# Shaping a nanobody against a RelE/ParE toxin

The target is a type II toxin-antitoxin system RelE/ParE family toxin.

Target sequence: MTYNIIFSENAKKQFQKLEQNVQKRIIASLERIRIRPESYISKLVGDPGYKYRVGDYRIILDLDNENLYILVIKIGHRKKIYKR

Starting nanobody, numbered sequentially rather than by an antibody scheme: EVQLVESGGGLVQAGGSLRLFCAASGFSISRYIMAWLRQAPGKRREWVAYITGRGVADYADSVRDRFTISRDNAKNTVSLQMNSLKPEDTAIYFCAAFRPRGAFEFLSDENVYHWGQGTQVTVSS

Predicted complex (target, then binder):
Amino acid sequence: MTYNIIFSENAKKQFQKLEQNVQKRIIASLERIRIRPESYISKLVGDPGYKYRVGDYRIILDLDNENLYILVIKIGHRKKIYKR
Amino acid sequence: EVQLVESGGGLVQAGGSLRLFCAASGFSISRYIMAWLRQAPGKRREWVAYITGRGVADYADSVRDRFTISRDNAKNTVSLQMNSLKPEDTAIYFCAAFRPRGAFEFLSDENVYHWGQGTQVTVSS
């Protein structure tokens, strides 16, 4: 079963601000997980929903296995650990 | 017949509260992401809040912390609690039902399956 991807309005805005090469990488990665998203995503601690990493970016998702969609809630740059 | 019917709109003073309701008939909201959108005079329609079938909700930045969306799949209803209302919240508020039609889509006006008729909210200063 293949999941369809929906971007929230906030995720759409965040996605549109990314460089084109990052956009292409995120789309390619989301395309891969559409078949078996559970194999790639991790549950959030203490919150409903899931996280998925694409390079330096973290994607927050909701997964509906009954209606076969993935909702992209947020896309954000992972904060790097302080250089020491 | 498929319908979404909004209610609970009206005139309220700034700082006040309203609760909007949306009743669905002819289909089950459990299959949809449900949302509230609004349109102020002379402006484009904008999303306000959405809630997934699993109960995950999110909000536009302008209403976060003031508005709460909820759904009751058993009663086939969605509501929007609006607190600390401001004059800029004045708009027609629409209930909407989304689900994807293709592999990659945005949660936007073009992808709404069912629209309500809208209910007017007016916030006076």
């Amino acid at each position: 079963m293949t999941y369809n991807i929906i971007f929230s309005e906030n995720a759409k805005k965040q996605f549109q601000k990314l460089e084109q090469n990052v956009q292409k990488r995120i789309i390619a990665s989301l395309e891969r997980i559409r078949i078996r998203p559970e194999s790639y995503i991790s549950k959030l601690v203490g919150d409903p929903g899931y996280k998925y990493r694409v390079g330096d970016y973290r994607i927050i998702l909701d997964l509906d296995n009954e209606n076969l969609y993935i909702l992209v809630i947020k896309i954000g740059h992972r904060k790097k650990i302080y250089k020491r | 017949e498929v319908q979404l019917v909004e209610s609970g709109g009206g005139l309220v003073q700034a700082g006040g509260s309203l609760r909007l309701f949306c009743a669905a008939s002819g289909f089950s909201i459990s299959r949809y992401i449900m949302a509230w959108l609004r349109q102020a005079p002379g402006k484009r329609r904008e999303w306000v809040a959405y809630i997934t079938g699993r109960g995950v909700a999110d909000y536009a930045d302008s209403v976060r912390d003031r508005f709460t969306i909820s759904r009751d799949n058993a009663k086939n209803t969605v509501s929007l609690q609006m607190n600390s209302l401001k004059p800029e919240d004045t708009a027609i508020y629409f209930c909407a039902a989304f689900r994807p039609r293709g592999a990659f889509e945005f949660l936007s006006d073009e992808n709404v399956y069912h629209w309500g008729q809208g209910t007017q909210v007016t916030v006076s200063s």

All structures and effects on binding described here are computed predictions, not laboratory measurements.

## CDR2 and the CDR3 strand

The first mutant carries T52S and L107M. In the starting binder, T52 of CDR2 hydrogen bonds to target D62, while L107 of CDR3 rests against target I6 and S8 and pairs its backbone with F7. The mutant comes out ahead in the prediction and becomes the template, the design on which further substitutions are made. Both new residues keep the old contacts, and binder F106 now reaches target F15. Shedding branched side chains may ease the fit, though neither substitution can be credited alone.

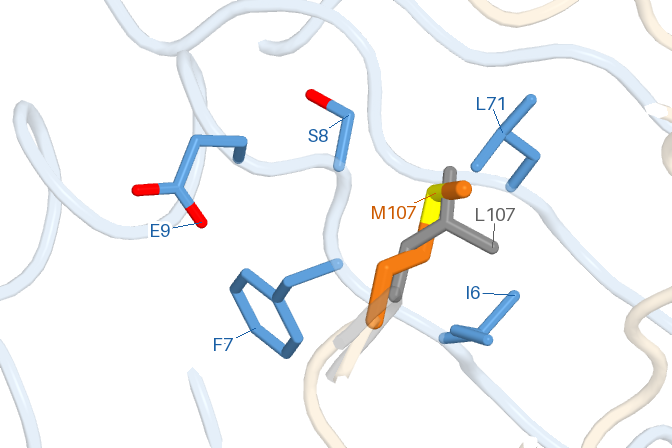
L107M near target I6, F7 and S8, with the old side chain gray, the new one orange and target residues blue. Each close-up shows one of several predicted models, with close polar atoms joined by dashes; a bond that most other predictions lack is treated as absent in the text.

Next come F106W and M107W. Binder F106 lies against target F7, K12 and F15, and M107 against I6 and S8. The modelled interaction gets weaker, so the template stays. W106 keeps the same partners, but W107 loses target I6, suggesting that its rigid ring fits this strand less well than flexible methionine.

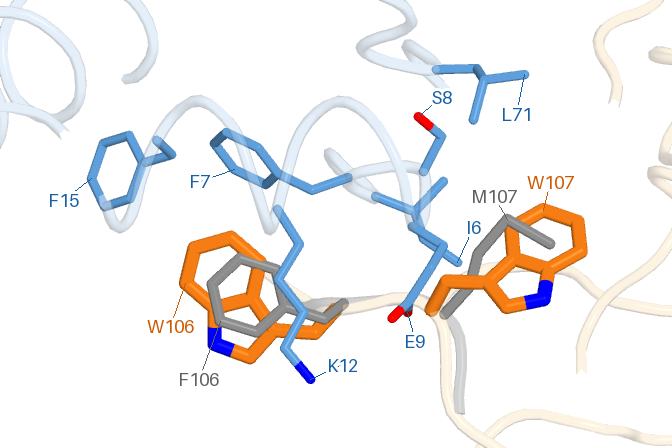
F106W and M107W beside target I6, F7, S8, K12 and F15.

V56G and G102P alter a CDR2 valine that contacts target P48 and D62 and a CDR3 glycine that grazes target N4 and I5. The calculation strongly disfavors the pair. No reliable binding arrangement emerges, so there are no new contacts to read. Removing the valine side chain or stiffening the loop at 102 could each be responsible.

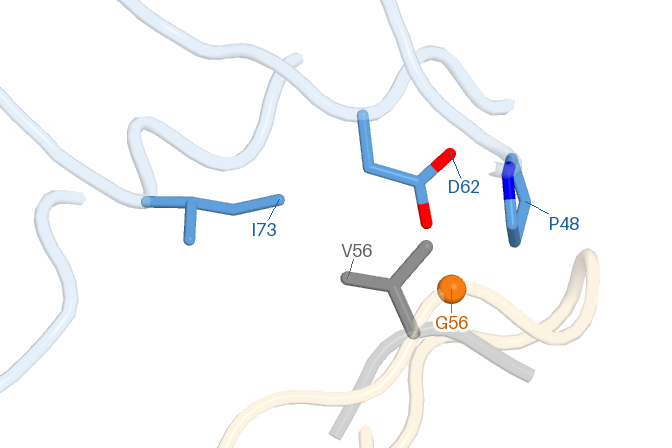
V56G with target P48, D62 and I73.

## CDR3 against the target's helices

A103S comes with F104L. Binder A103 pairs its backbone with target I5, and F104 nestles among I5 and the helix residues I27, L30, E31 and R34. The prediction is essentially unchanged, and the template is retained. S103 preserves the backbone bond, while L104 touches only target I5, F7 and I27. Binder F98 gains contact with target I6, which may help offset the reduced contact with the helix.

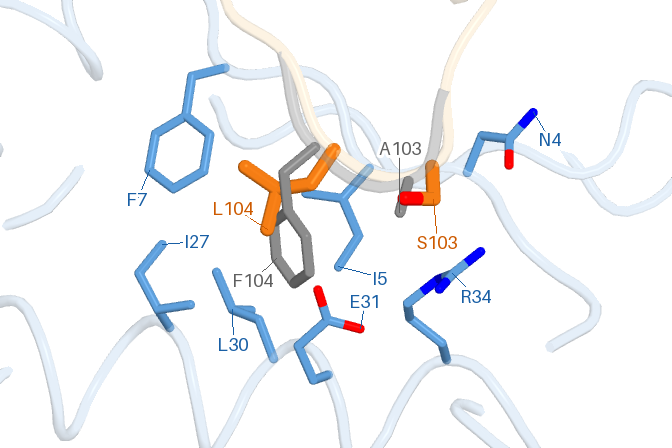
A103S and F104L among target I5, F7, I27, L30, E31 and R34.

Another mutant combines Y59E and F106Y. Y59 in CDR2 only brushes target N10, whereas F106 meets target F7, K12 and F15. This design scores about level with the template and is not adopted. E59 remains peripheral, and Y106 keeps target F7 and K12 without F15, so that last contact appears dispensable.

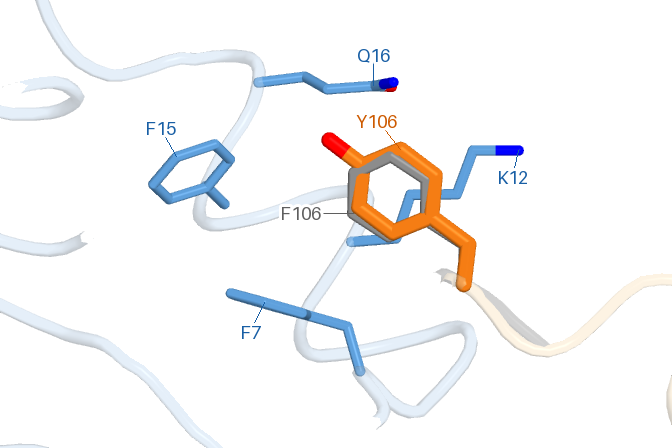
F106Y beside target F7, K12, F15 and Q16.

F106Y is then paired with G102K, again replacing the ring on target F7, K12 and F15, along with the glycine that skims N4 and I5. The calculation favors this mutant, making it the template. Y106 again gives up target F15, and K102 hardly engages the target. The contacts do not explain the gain. Lysine is a tempting candidate, but the previous mutant also carried Y59E, so the comparison does not isolate it.

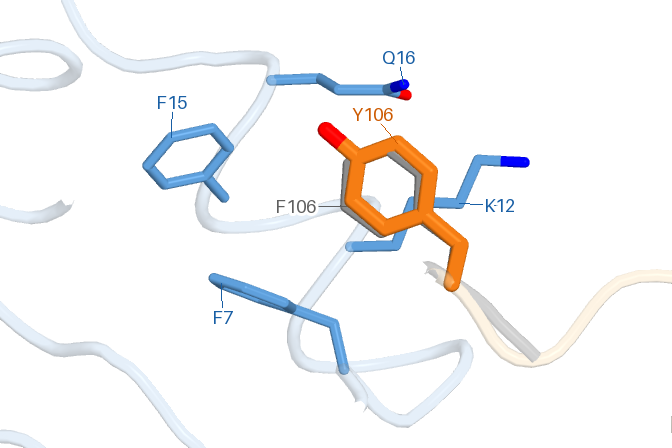
F106Y with target F7, K12, F15 and Q16 around it.

I33L and F104Y follow. I33 in CDR1 touches target I6, Y69 and L71, and F104 occupies the pocket between target I5 and the helix. The mutant is expected to be a weaker binder. L33 loses target L71, while Y104 loses L30 and hydrogen bonds to the side chain and backbone of E31. Those bonds may not repay the lost nonpolar contact and the cost of stripping water from a hydroxyl.

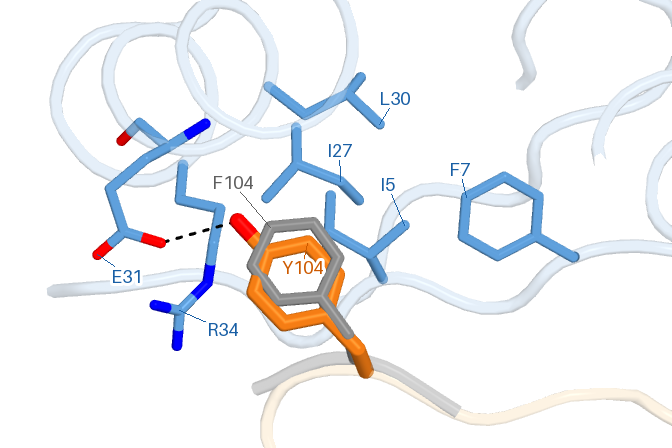
F104Y among target I5, I27, L30, E31 and R34.

## The face of the target's sheet

S30T and S52M change two binder serines: S30 hydrogen bonds through its backbone to target N67, and S52 bonds to target D62. The pair comes out behind in the prediction. T30 keeps its bond. M52 spreads across target D62, Y69 and L71 without the hydrogen bond, and binder R54 loses its bond to the backbone of target L63. The longer side chain probably disturbs this small polar network.

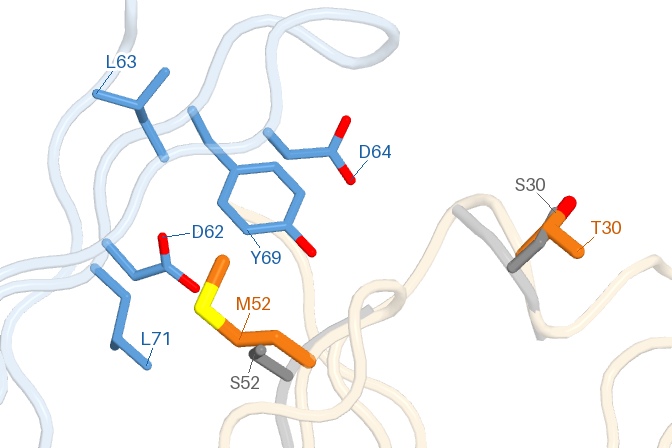
S30T and S52M, shown with target D62, L63, Y69 and L71.

With P100N and F104N, asparagines replace the binder proline lying on target N4, I6 and Y69 and the phenylalanine in the helix pocket. The modelled interaction gets much weaker. N100 hydrogen bonds to target N4 but leaves Y69. N104 bonds to target E31 and the I5 backbone but abandons I27, L30 and R34, and binder A103 loses its backbone pairing. Small polar groups seem a poor exchange for nonpolar surface here.

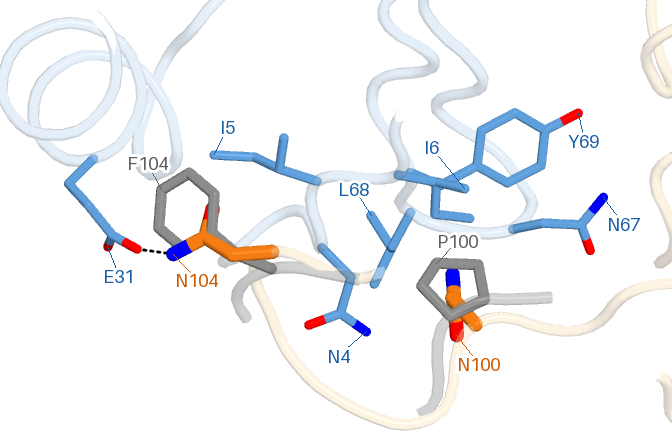
P100N and F104N near target N4, I5, I6, E31 and Y69.

S52T and M107L restore two starting residues, replacing the serine bonded to target D62 and the methionine on target I6 and S8. The result is inferior by the score. Both positions keep their partners, so the contacts offer no clear reason, but the outcome agrees with the first mutant: the predictions prefer serine and methionine as a pair.

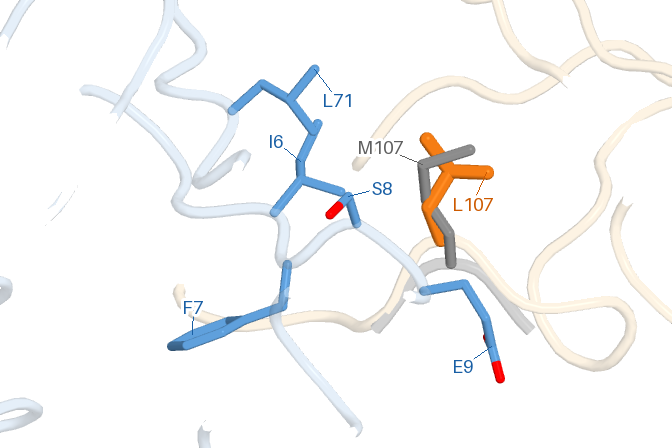
M107L alongside target I6, F7, S8 and L71.

P100W and M107W act on the binder proline over target N4, I6 and Y69 and the methionine over I6 and S8. This mutant falls far behind in the prediction. W100 retains the proline's partners, while W107 again loses target I6, this time touching E9. Crowding, or loss of the loop shape that proline imposes, may contribute.

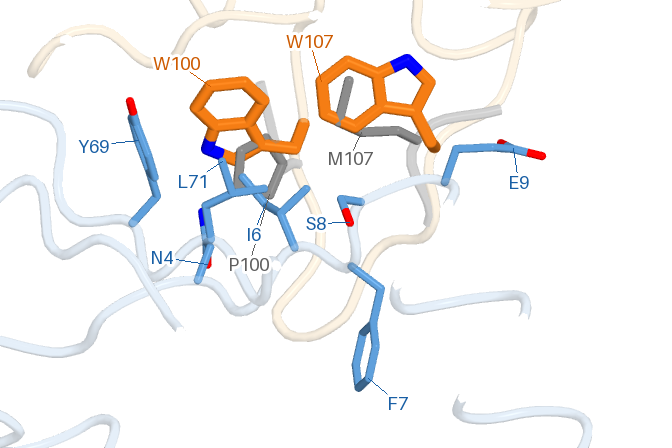
P100W and M107W with target N4, I6, S8, E9 and Y69.

S52N is combined with S108Y. Binder S52 hydrogen bonds to target D62, while S108 in CDR3 has no lasting partner on the target. A much weaker binder is expected. The prediction cannot place this nanobody with confidence, leaving it unclear which of the larger side chains is at fault.

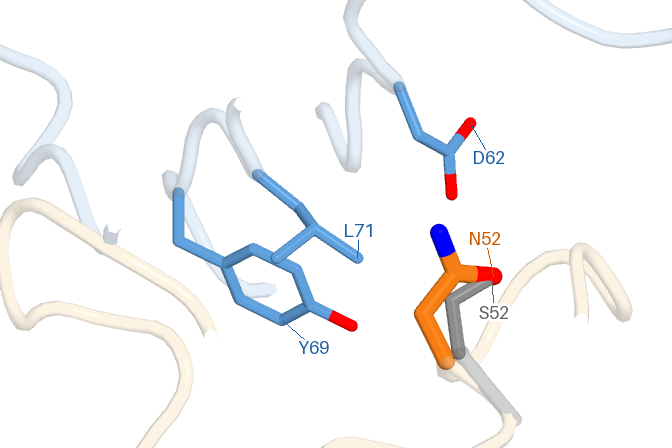
S52N overlaid on the template's pose, with target D62, Y69 and L71.

## Along CDR3 and its flanks

F104Y now accompanies M107L, changing the binder's ring in the helix pocket and its methionine on target I6 and S8. The calculation disfavors the combination. Y104 once more trades target L30 for hydrogen bonds to E31. L107 adds target L71, and binder Y59 and F98 pick up target N10 and I6, respectively. Extra contacts evidently need not help; a hydroxyl may suit the pocket poorly, although leucine could share the blame.

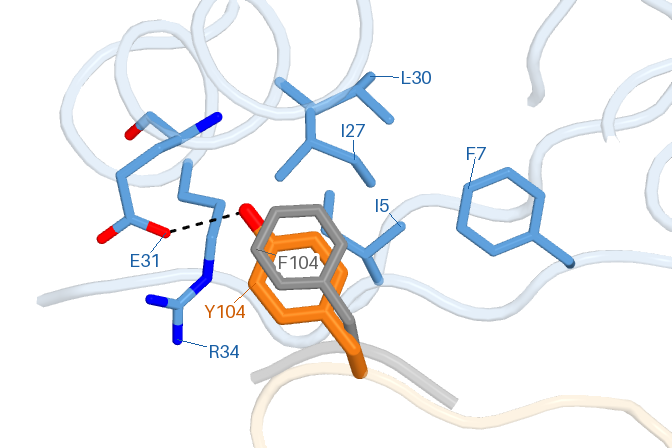
F104Y surrounded by target I5, I27, L30, E31 and R34.

A103P and S108D replace the alanine whose backbone pairs with target I5 and the serine that lacks a regular partner. The modelled interaction gets stronger, and both substitutions enter the template. P103 keeps the backbone bond, as proline can through its carbonyl, and touches target R34. D108 forms a salt bridge with target K12, despite the nearby negative charge of E9. Binder F98 also meets target I6, and P100 gains a backbone hydrogen bond to target N4. A stiffer loop, the charge pair or both may account for the gain.

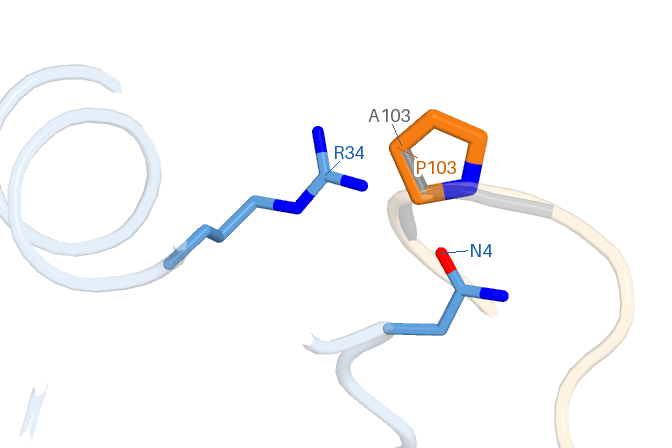
A103P beside target N4 and R34.

In the mutant with A57S and F98Y, the old CDR2 alanine makes no consistent target contact, and the old phenylalanine leans on target I6. The calculation finds little difference, so the template stands. S57 stays unengaged and Y98 keeps the same contact, suggesting that the added hydroxyls have little to do.

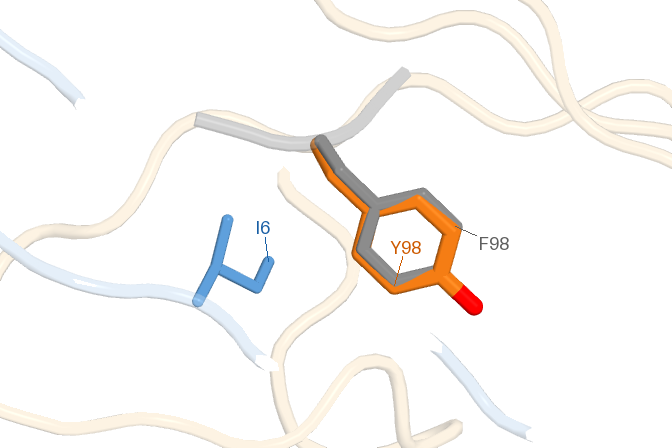
F98Y next to target I6.

E105Q and M107L both lie in the binder's pairing strand, where E105 makes backbone bonds to target I5 and F7, and M107 covers I6 and S8. This mutant is inferior by the score. Those contacts survive, but binder F98 loses target I6 and P100 loses its bond to target N4. A subtle shift of the loop is plausible, though its source is unresolved.

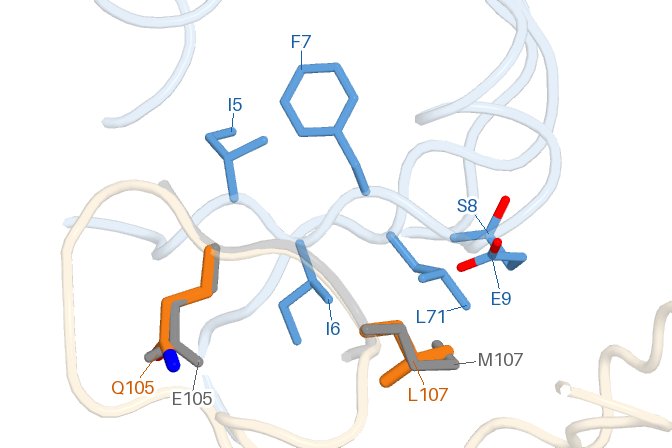
E105Q and M107L along target I5, I6, F7 and S8.

## CDR1 and CDR2 over the sheet

I33L and S52L change the isoleucine now resting on target Y69 and L71 and the serine bonded to target D62. The design comes out behind in the prediction. L33 keeps its partners, while L52 presses against target D62, Y69 and L71 with no hydrogen bond. Binder G53, D58 and P100 lose their bonds to target Y69, N10 and N4, respectively. As with methionine, nonpolar bulk at 52 may displace its neighbors.

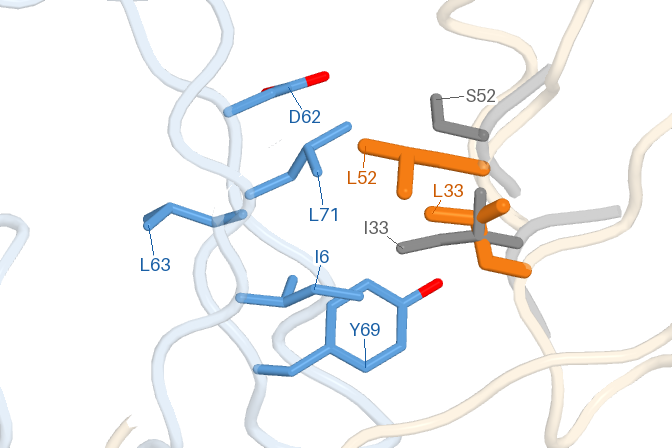
I33L and S52L near target D62, Y69 and L71.

## The whole interface

The best design carries T52S, G102K, A103P, F106Y, L107M and S108D. It is expected to be a much stronger binder than the starting nanobody, and its interface is predicted with confidence.

Final sequence: EVQLVESGGGLVQAGGSLRLFCAASGFSISRYIMAWLRQAPGKRREWVAYISGRGVADYADSVRDRFTISRDNAKNTVSLQMNSLKPEDTAIYFCAAFRPRKPFEYMDDENVYHWGQGTQVTVSS

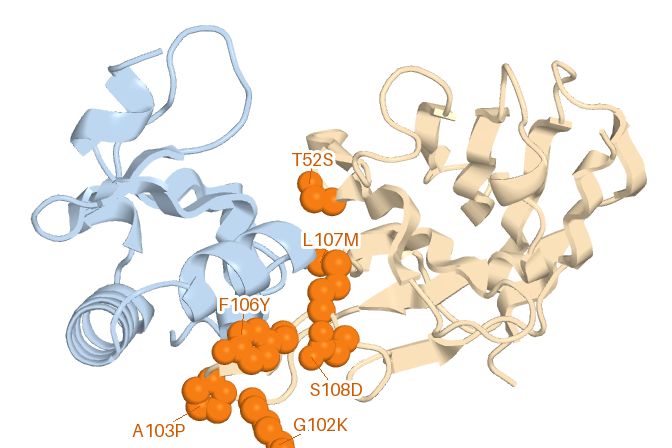
The final complex, with the target pale blue, the binder pale orange and side chains that differ from the start as orange spheres.

The predictions favor a CDR3 whose backbone at 103, 105 and 107 pairs with target I5 and F7. Around that strand they favor proline at 100, a nonpolar residue such as phenylalanine at 104 in the helix pocket, phenylalanine or tyrosine at 106, and flexible methionine at 107. Proline at 103 is favored together with aspartate at 108, which faces target K12, and lysine at 102 together with Y106.

Elsewhere, the preferred models place a small serine at 52 and a positive R54 beside target D62, with binder I33, Y50 and V56 covering the neighboring surface.

The calculation disfavors designs with larger residues at 52, tryptophan or leucine at 107, polar groups at 104, a replacement for P100, or V56G combined with G102P. Because the substitutions come in pairs, these individual preferences are inferences. Together they suggest preserving backbone pairing and close nonpolar fit before adding hydrogen bonds or bulk.